Substitutions in a minibinder against a viral PD(D/E)XK endonuclease

The target was a PD(D/E)XK endonuclease domain-containing protein from unclassified bacterial viruses.

Target sequence: MATQQHYAGAAAEAYVAMQMLLNGYDVFTPMMTQSSADMIVLRDGKALKVQVKKLTDIKVGDLMYQQVRIQGRTNNTGWCREYSDDAFDYLAITNLKDVWMIPWRKVWCLKSLTIGGSGRRRGWDVDEYKLAKLQ

Starting binder sequence: SRDEELLRRFAAMKRRLEALVARGSAAARVALNYLNTLNDDIAIDFMEDPGGPLYEAVMEVIEKGERQ

Backbone model:
């Protein structure tokens, strides 16, 4: 895929929504695009607020891994976070092949999250968070 | 032209999704809403990548919906 960065977020949201529905969740998207959550998903009467992020490929030397920026930016007052620890129930991260549903409270304090890689540069083990394993 | 053929196939894909939406498929509604946001250039790029994961996800929605 060529230069499609400006809609990579929309593609990731659509992909996650389709995968949630195929896994038996109802999906509700906010009417306003500036809502803090990208979607609310329902299953068995339980509503979960979900933020979606797309993983990007990172190369450092010969090592390849995938990374997502969780939150925070430098501005005139220094580094700050956009979202509190209760803004969402889950962060859904996707490389458009797999979806991982990570409890937000586990990652909300992070600048970024890395998966993949090897040795001393190995990222998080996220296999337990694969969408198919979500209860 | 090839671009015109790809856009005809894109429209046909959307019509398959519309039929599934009419039969109550929420997954087809999501896929259709996304495809409706694409301009022609992006739609062509999407149709040129049938091995891509997003194309495969849309086809999974269609194929499962049409089997039901």
């Amino acid at each position: 895929m060529a230069t499609q960065q400006h809609y990579a977020g929309a593609a990731a949201e659509a992909y996650v929504a389709m995968q949630m529905l195929l896994n038996g969740y109802d999906v509700f998207t906010p009417m306003m695009t500036q809502s803090s959550a990208d979607m609310i998903v329902l299953r068995d009467g339980k509503a979960l607020k979900v933020q979606v992020k797309k993983l990007t490929d990172i190369k450092v030397g010969d090592l390849m891994y995938q990374q997502v920026r969780i939150q925070g930016r430098t501005n005139n007052t220094g580094w700050c976070r956009e979202y509190s620890d209760d803004a969402f129930d889950y962060l859904a991260i996707t490389n458009l092949k797999d979806v991982w549903m990570i409890p937000w409270r586990k990652v909300w304090c992070l600048k970024s999250l890395t998966i993949g890689g090897s040795g001393r540069r190995r990222g998080w083990d996220v296999d337990e968070y694969k969408l198919a394993k979500l209860q | 032209s090839r671009d015109e053929e790809l856009l005809r196939r894109f429209a046909a894909m959307k019509r398959r999704l519309e039929a599934l939406v009419a039969r109550g498929s929420a997954a087809a509604r999501v896929a259709l809403n996304y495809l409706n946001t694409l301009n022609d250039d992006i739609a062509i790029d999407f149709m040129e990548d049938p091995g891509g994961p997003l194309y495969e996800a849309v086809m999974e929605v269609i194929e499962k919906g049409e089997r039901q």

All structures and binding effects described here were predicted by computation, and none was measured.

The first candidate combined Y34R and L54Y. Y34, in the binder's second helix, had rested on target A10, A11 and A14, while L54, in its fourth helix, had touched target Y15. Predicted affinity fell far below that of the starting design, which was kept. No reliable bound arrangement emerged. A charged arginine may have suited the nonpolar alanines poorly, or tyrosine may have been too bulky at 54, but the effects could not be separated.

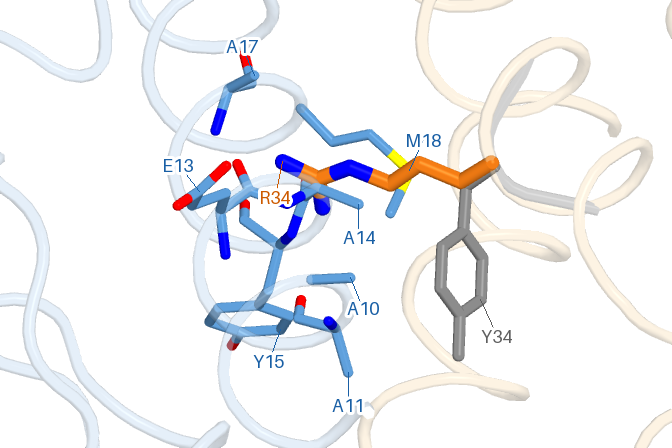
Y34R overlaid on the earlier design's pose near target A10, A11 and A14, with the old side chain gray, the new one orange and target residues blue. Dashes in these pictures mark polar contacts in a single prediction; the text goes by what most predictions agree on, which may be fewer bonds.

The next candidate paired A26P with Y34F, both in the second helix. Binder A26 had touched target L21, and Y34 had covered the alanine patch. Predicted binding strength seemed about level with the starting design, and neither substitution was adopted. Both new residues kept their predecessors' contacts, although binder V61 lost touch with target L22. Since phenylalanine is tyrosine without its hydroxyl, the ring was probably the useful part at 34.

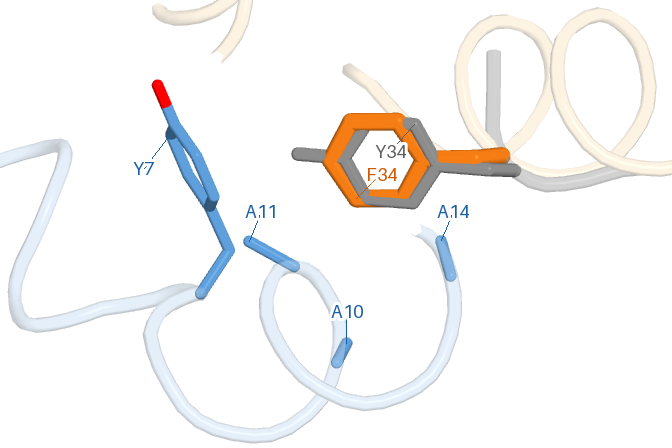
Y34F with target Y7, A10, A11 and A14.

T37S changed a residue at the end of the binder's second helix that had made no steady contact with the target. Carrying it, the binder was predicted to attach more firmly, and this became the best design so far. S37 formed a hydrogen bond through its backbone to target Y7. Serine lacks threonine's branching methyl group, so it may have let the main chain settle into a better position for that bond.

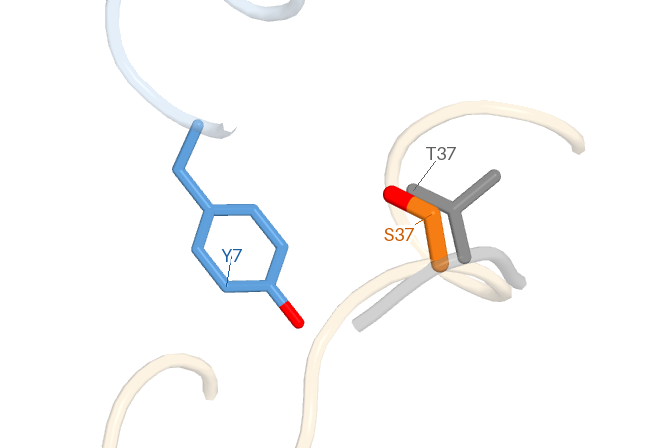
T37S with target Y7.

L38F and A57E came together. Binder L38, in the loop after the second helix, had leaned on target Y7, and A57, in the fourth helix, on target Y15. The modelled interaction suffered, so both were dropped. The binder could not be placed with confidence. Either a rigid ring crowding Y7 or a negative charge replacing a small nonpolar contact could have been responsible.

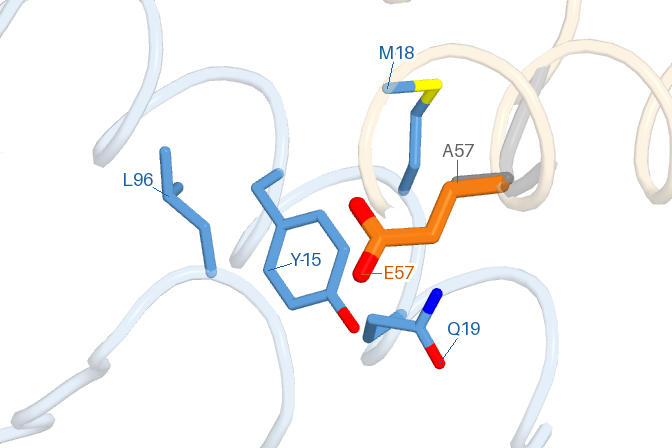
A57E overlaid on the earlier design's pose near target Y15, M18, Q19 and L96.

Another candidate joined I42V and K64R. I42, in the binder's third helix, had packed against target Y7, while K64, in the fourth, had only grazed target L22. The interface was predicted to bind better, and both substitutions entered the best design so far. The smaller V42 still reached Y7, while R64 lay against L22 and hydrogen-bonded to its backbone. Arginine's long chain and broad hydrogen-bonding tip suit such a double role, though the gain could not be assigned to either substitution alone.

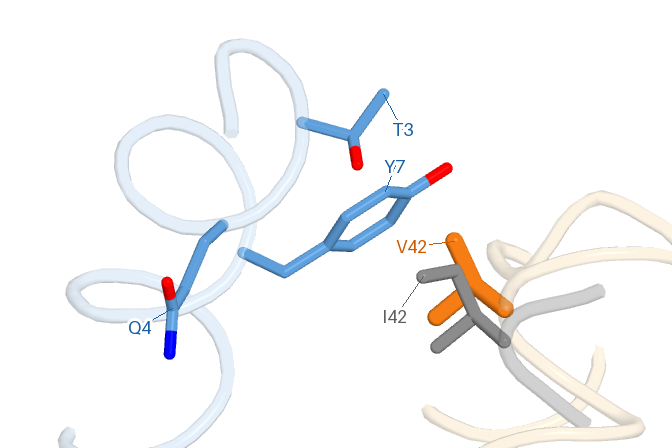
I42V with target T3, Q4 and Y7.

A26K placed a long, positively charged side chain where the binder's alanine had touched target L21. Relative to the best design so far, it left the predicted association essentially unaltered and was not kept. The lysine retained the L21 contact and added a salt bridge to target D26. Charge pairs exposed to water often gain little, because each partner gives up some hydration, and that may have applied here.

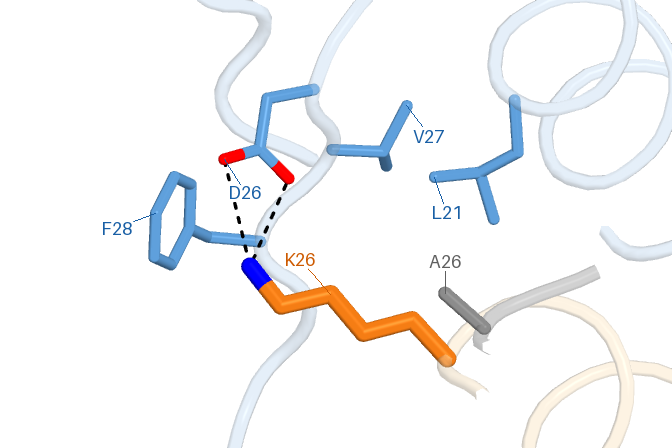
A26K with target L21, D26, V27 and F28.

Y34V and L38Y followed. Binder Y34 had spanned target A10, A11 and A14, and L38 had sat against target Y7. Computed affinity was greatly diminished, and the pair was discarded. The prediction gave no dependable complex. Valine may have been too short to cover the alanines, whose tiny side chains leave room for a broad ring. Position 38 was also suspect, since both aromatic replacements there had appeared in weaker candidates, though always with a second substitution.

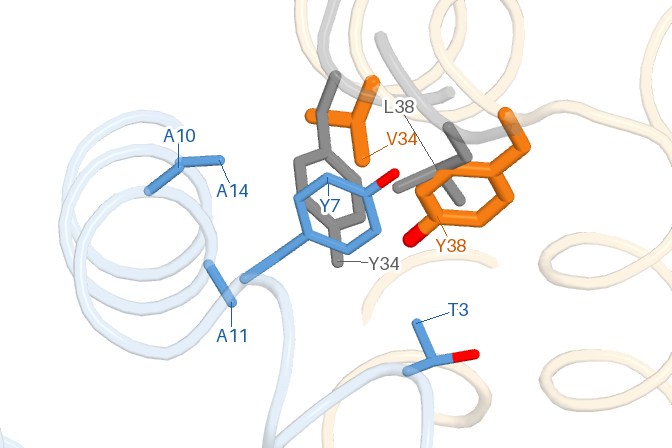
Y34V and L38Y with target T3, Y7, A10, A11 and A14.

L54F was tried alone. In the best design so far, this binder leucine had nestled against target A11 and Y15. Predicted binding strength was far lower, so leucine stayed. F54 kept those contacts and reached target M18, and binder P53 picked up target K97, but binder V61 lost M18. The rigid ring may have shifted the fourth helix out of its fit, which would also be consistent with the earlier candidate containing L54Y.

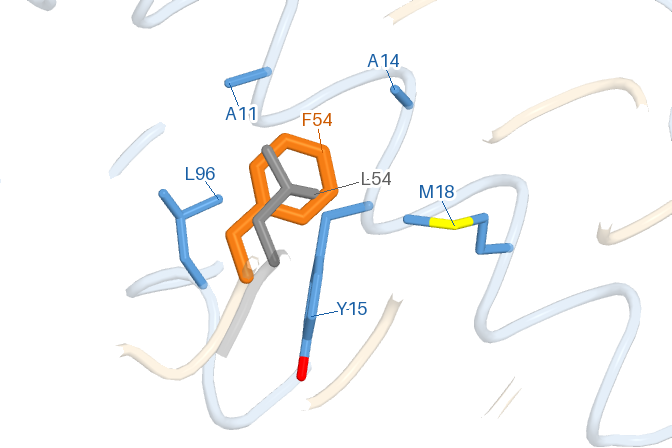
L54F with target A11, A14, Y15, M18 and L96.

V30T altered the middle of the binder's second helix, where valine had contacted target A14, A17, M18 and L21. With threonine, the binder was expected to attach much less firmly, and the substitution was set aside. T30 held on to A17 and M18 but lost A14 and L21, and binder A26 also came away from L21. Threonine has nearly the shape of valine, so the likely cost was putting a hydroxyl into a nonpolar site.

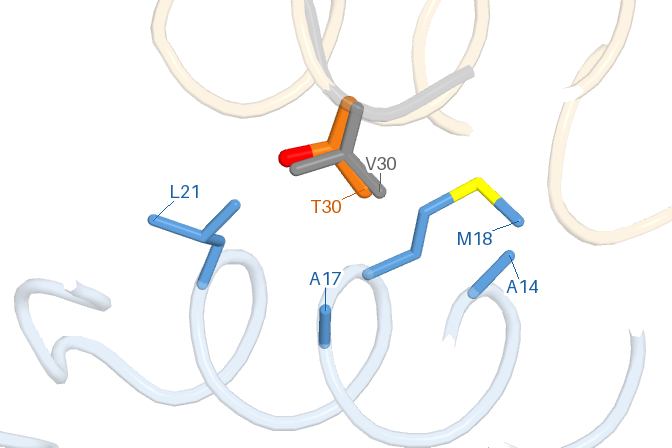
V30T with target A14, A17, M18 and L21.

N39P replaced a binder loop residue that had only brushed target Y7. The predicted interaction was largely unaffected, and the best design so far stood. P39 did pack against Y7, as proline rings often do against aromatic side chains, but the closer contact brought no evident benefit.

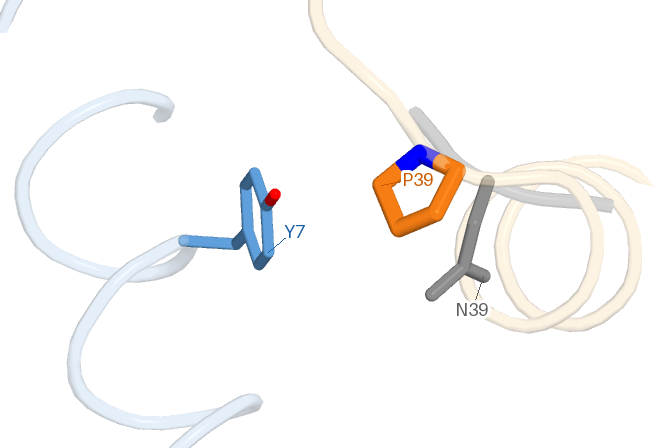
N39P with target Y7.

S37P put proline at the binder position whose backbone had hydrogen-bonded to target Y7. This variant was predicted to bind far worse, so serine remained. No trustworthy docked structure was found. Proline has no backbone NH and restricts the main chain, so it could have disrupted the end of the helix and the geometry needed for that bond.

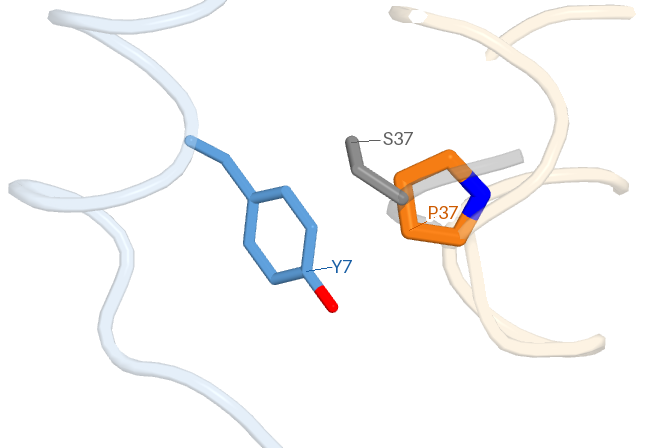
S37P with target Y7.

L54M returned to the binder leucine that had touched target A11 and Y15. It strengthened the predicted association and was carried into the best design so far. M54 preserved both contacts and extended to L96, in a target loop. Methionine is nonpolar, unbranched and flexible, so it could probably thread into a space that the stiff phenylalanine ring had fitted poorly.

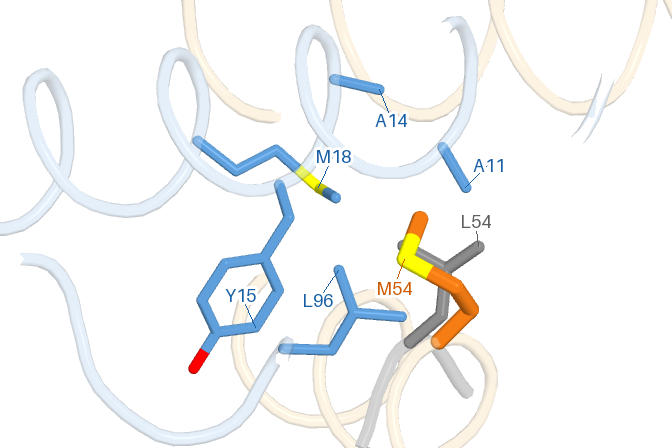
L54M with target A11, A14, Y15, M18 and L96.

The next candidate combined V42I, restoring the original residue, with P53K. Binder V42 had touched target Y7, and P53, at the start of the fourth helix, had touched target L96. Predicted affinity dropped sharply, and neither was retained. I42 and K53 kept those contacts, and hydrogen bonds appeared from K53 to the target N95 backbone and from binder E60 to target Q19. However, binder V58 lost target M18 and V61 lost target L22. Removing proline may have repositioned the helix at the expense of nonpolar packing, although V42I could also have contributed.

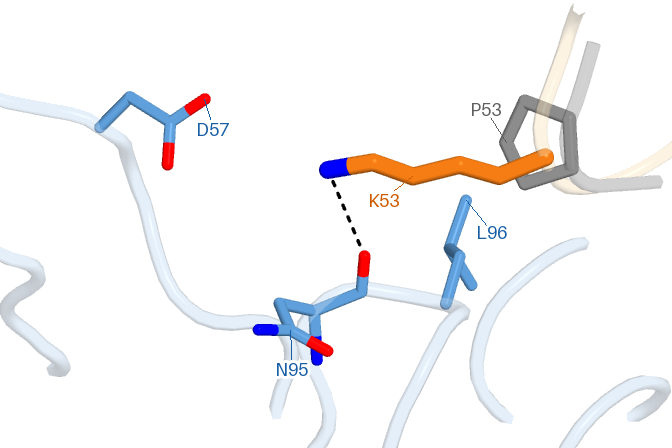
P53K with target D57, N95 and L96.

D3S and A31G were tried together. D3, in the binder's first helix, had no lasting target contact, and A31, in the second, had just skimmed target M18. Modelled binding strength stayed about level, and the pair was not carried forward. S3 still made no steady contact and G31 remained marginal, while binder E60 gained a hydrogen bond to target Q19. Neither substituted position appeared to contribute much to the interface.

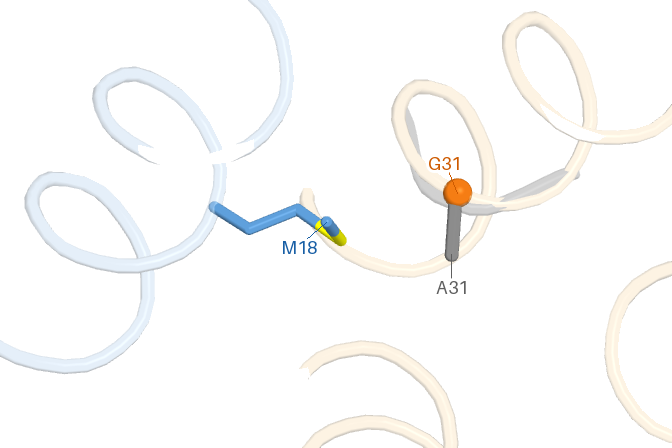
A31G with target M18.

A26K was then repeated, now with M54 present, again replacing the binder alanine beside target L21. The binder was predicted to attach with about equal firmness, so alanine was kept. K26 touched L21 and both packed against and formed a salt bridge with target D26. Elsewhere, binder E60 hydrogen-bonded to target Q19 and V58 lost target M18. Once more, added polar contacts gave no net gain.

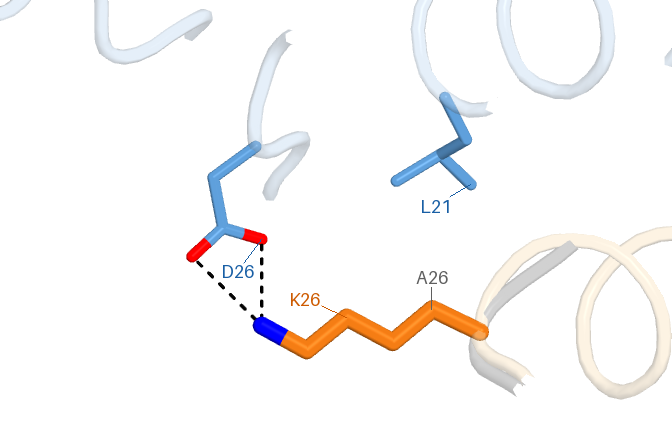
A26K with target L21 and D26.

V30F and V61W enlarged two binder valines. V30 had fitted against target A14, A17 and M18, and V61, in the fourth helix, against target M18 and L22. The predicted interaction suffered badly, and both valines were retained. The binder had no well-defined position on the target. Large rings on either side of M18 probably overfilled the interface, although either might have been enough.

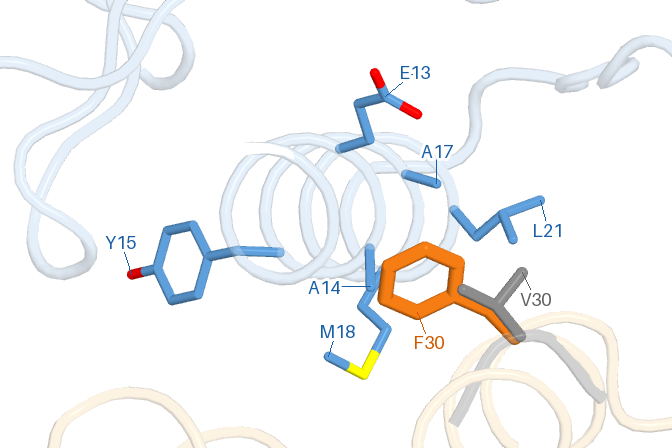
V30F overlaid on the earlier design's pose near target A14, A17, M18 and L21.

A27L was combined with N39P. A27, in the binder's second helix, had touched target L21, and N39 had lain at the fringe of target Y7. The interface was predicted to bind better, and both substitutions were kept. L27 reached across target M18, L21 and L22, and P39 packed against Y7. Meanwhile, binder V58 and V61 lost M18, and E60 lost L22. Because N39P alone had changed little in an earlier design, leucine filling this nonpolar patch was the likelier source of the gain.

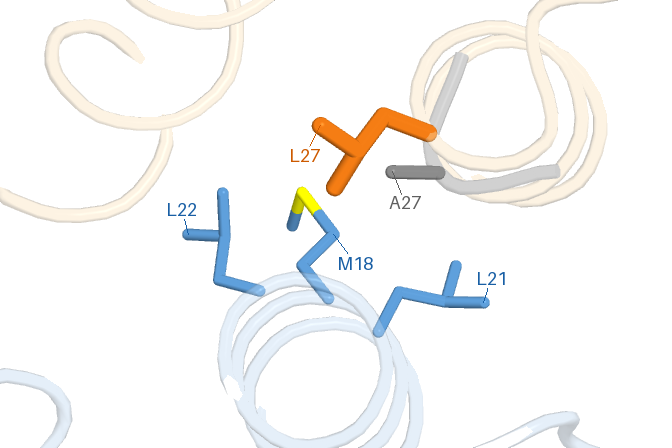
A27L with target M18, L21 and L22.

The best design overall carried A27L, T37S, N39P, I42V, L54M and K64R. It had a confidently modelled interface and was predicted to bind far better than the starting design.

Final binder sequence: SRDEELLRRFAAMKRRLEALVARGSALARVALNYLNSLPDDVAIDFMEDPGGPMYEAVMEVIERGERQ

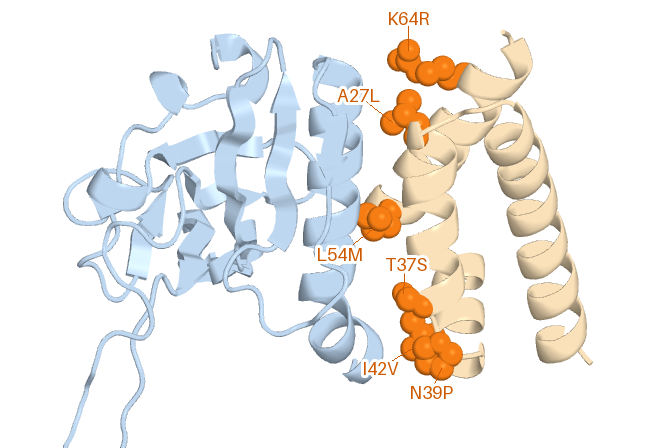
The final complex, with the target pale blue, the binder pale orange and side chains that differ from the start shown as orange spheres.

The predictions favored close nonpolar packing along the target's helical face from Y7 to L22, extending to L96. On the binder's second helix, they favored leucine at 27 against target M18, L21 and L22, valine at 30 against A14, A17 and M18, and an aromatic ring at 34 over A10, A11 and A14. Around target Y7, they favored serine at binder position 37, with L38, V42 and optionally P39 supplying the packing. On the fourth helix, the preferred set was proline at 53 against target L96, flexible methionine at 54 against A11, Y15 and L96, alanine at 57 against Y15, and arginine at 64 against L22.

The clearest things to avoid, according to the predictions, were polar threonine at binder position 30, proline at 37 and phenylalanine at 54. Evidence from paired substitutions also cautioned against rings at 30, 38 or 61, loss of the ring at 34, and charges at 53 or 57. Extra salt bridges and hydrogen bonds at the edge did not reliably improve predicted binding, which appeared to depend more on the size and shape of the nonpolar side chains.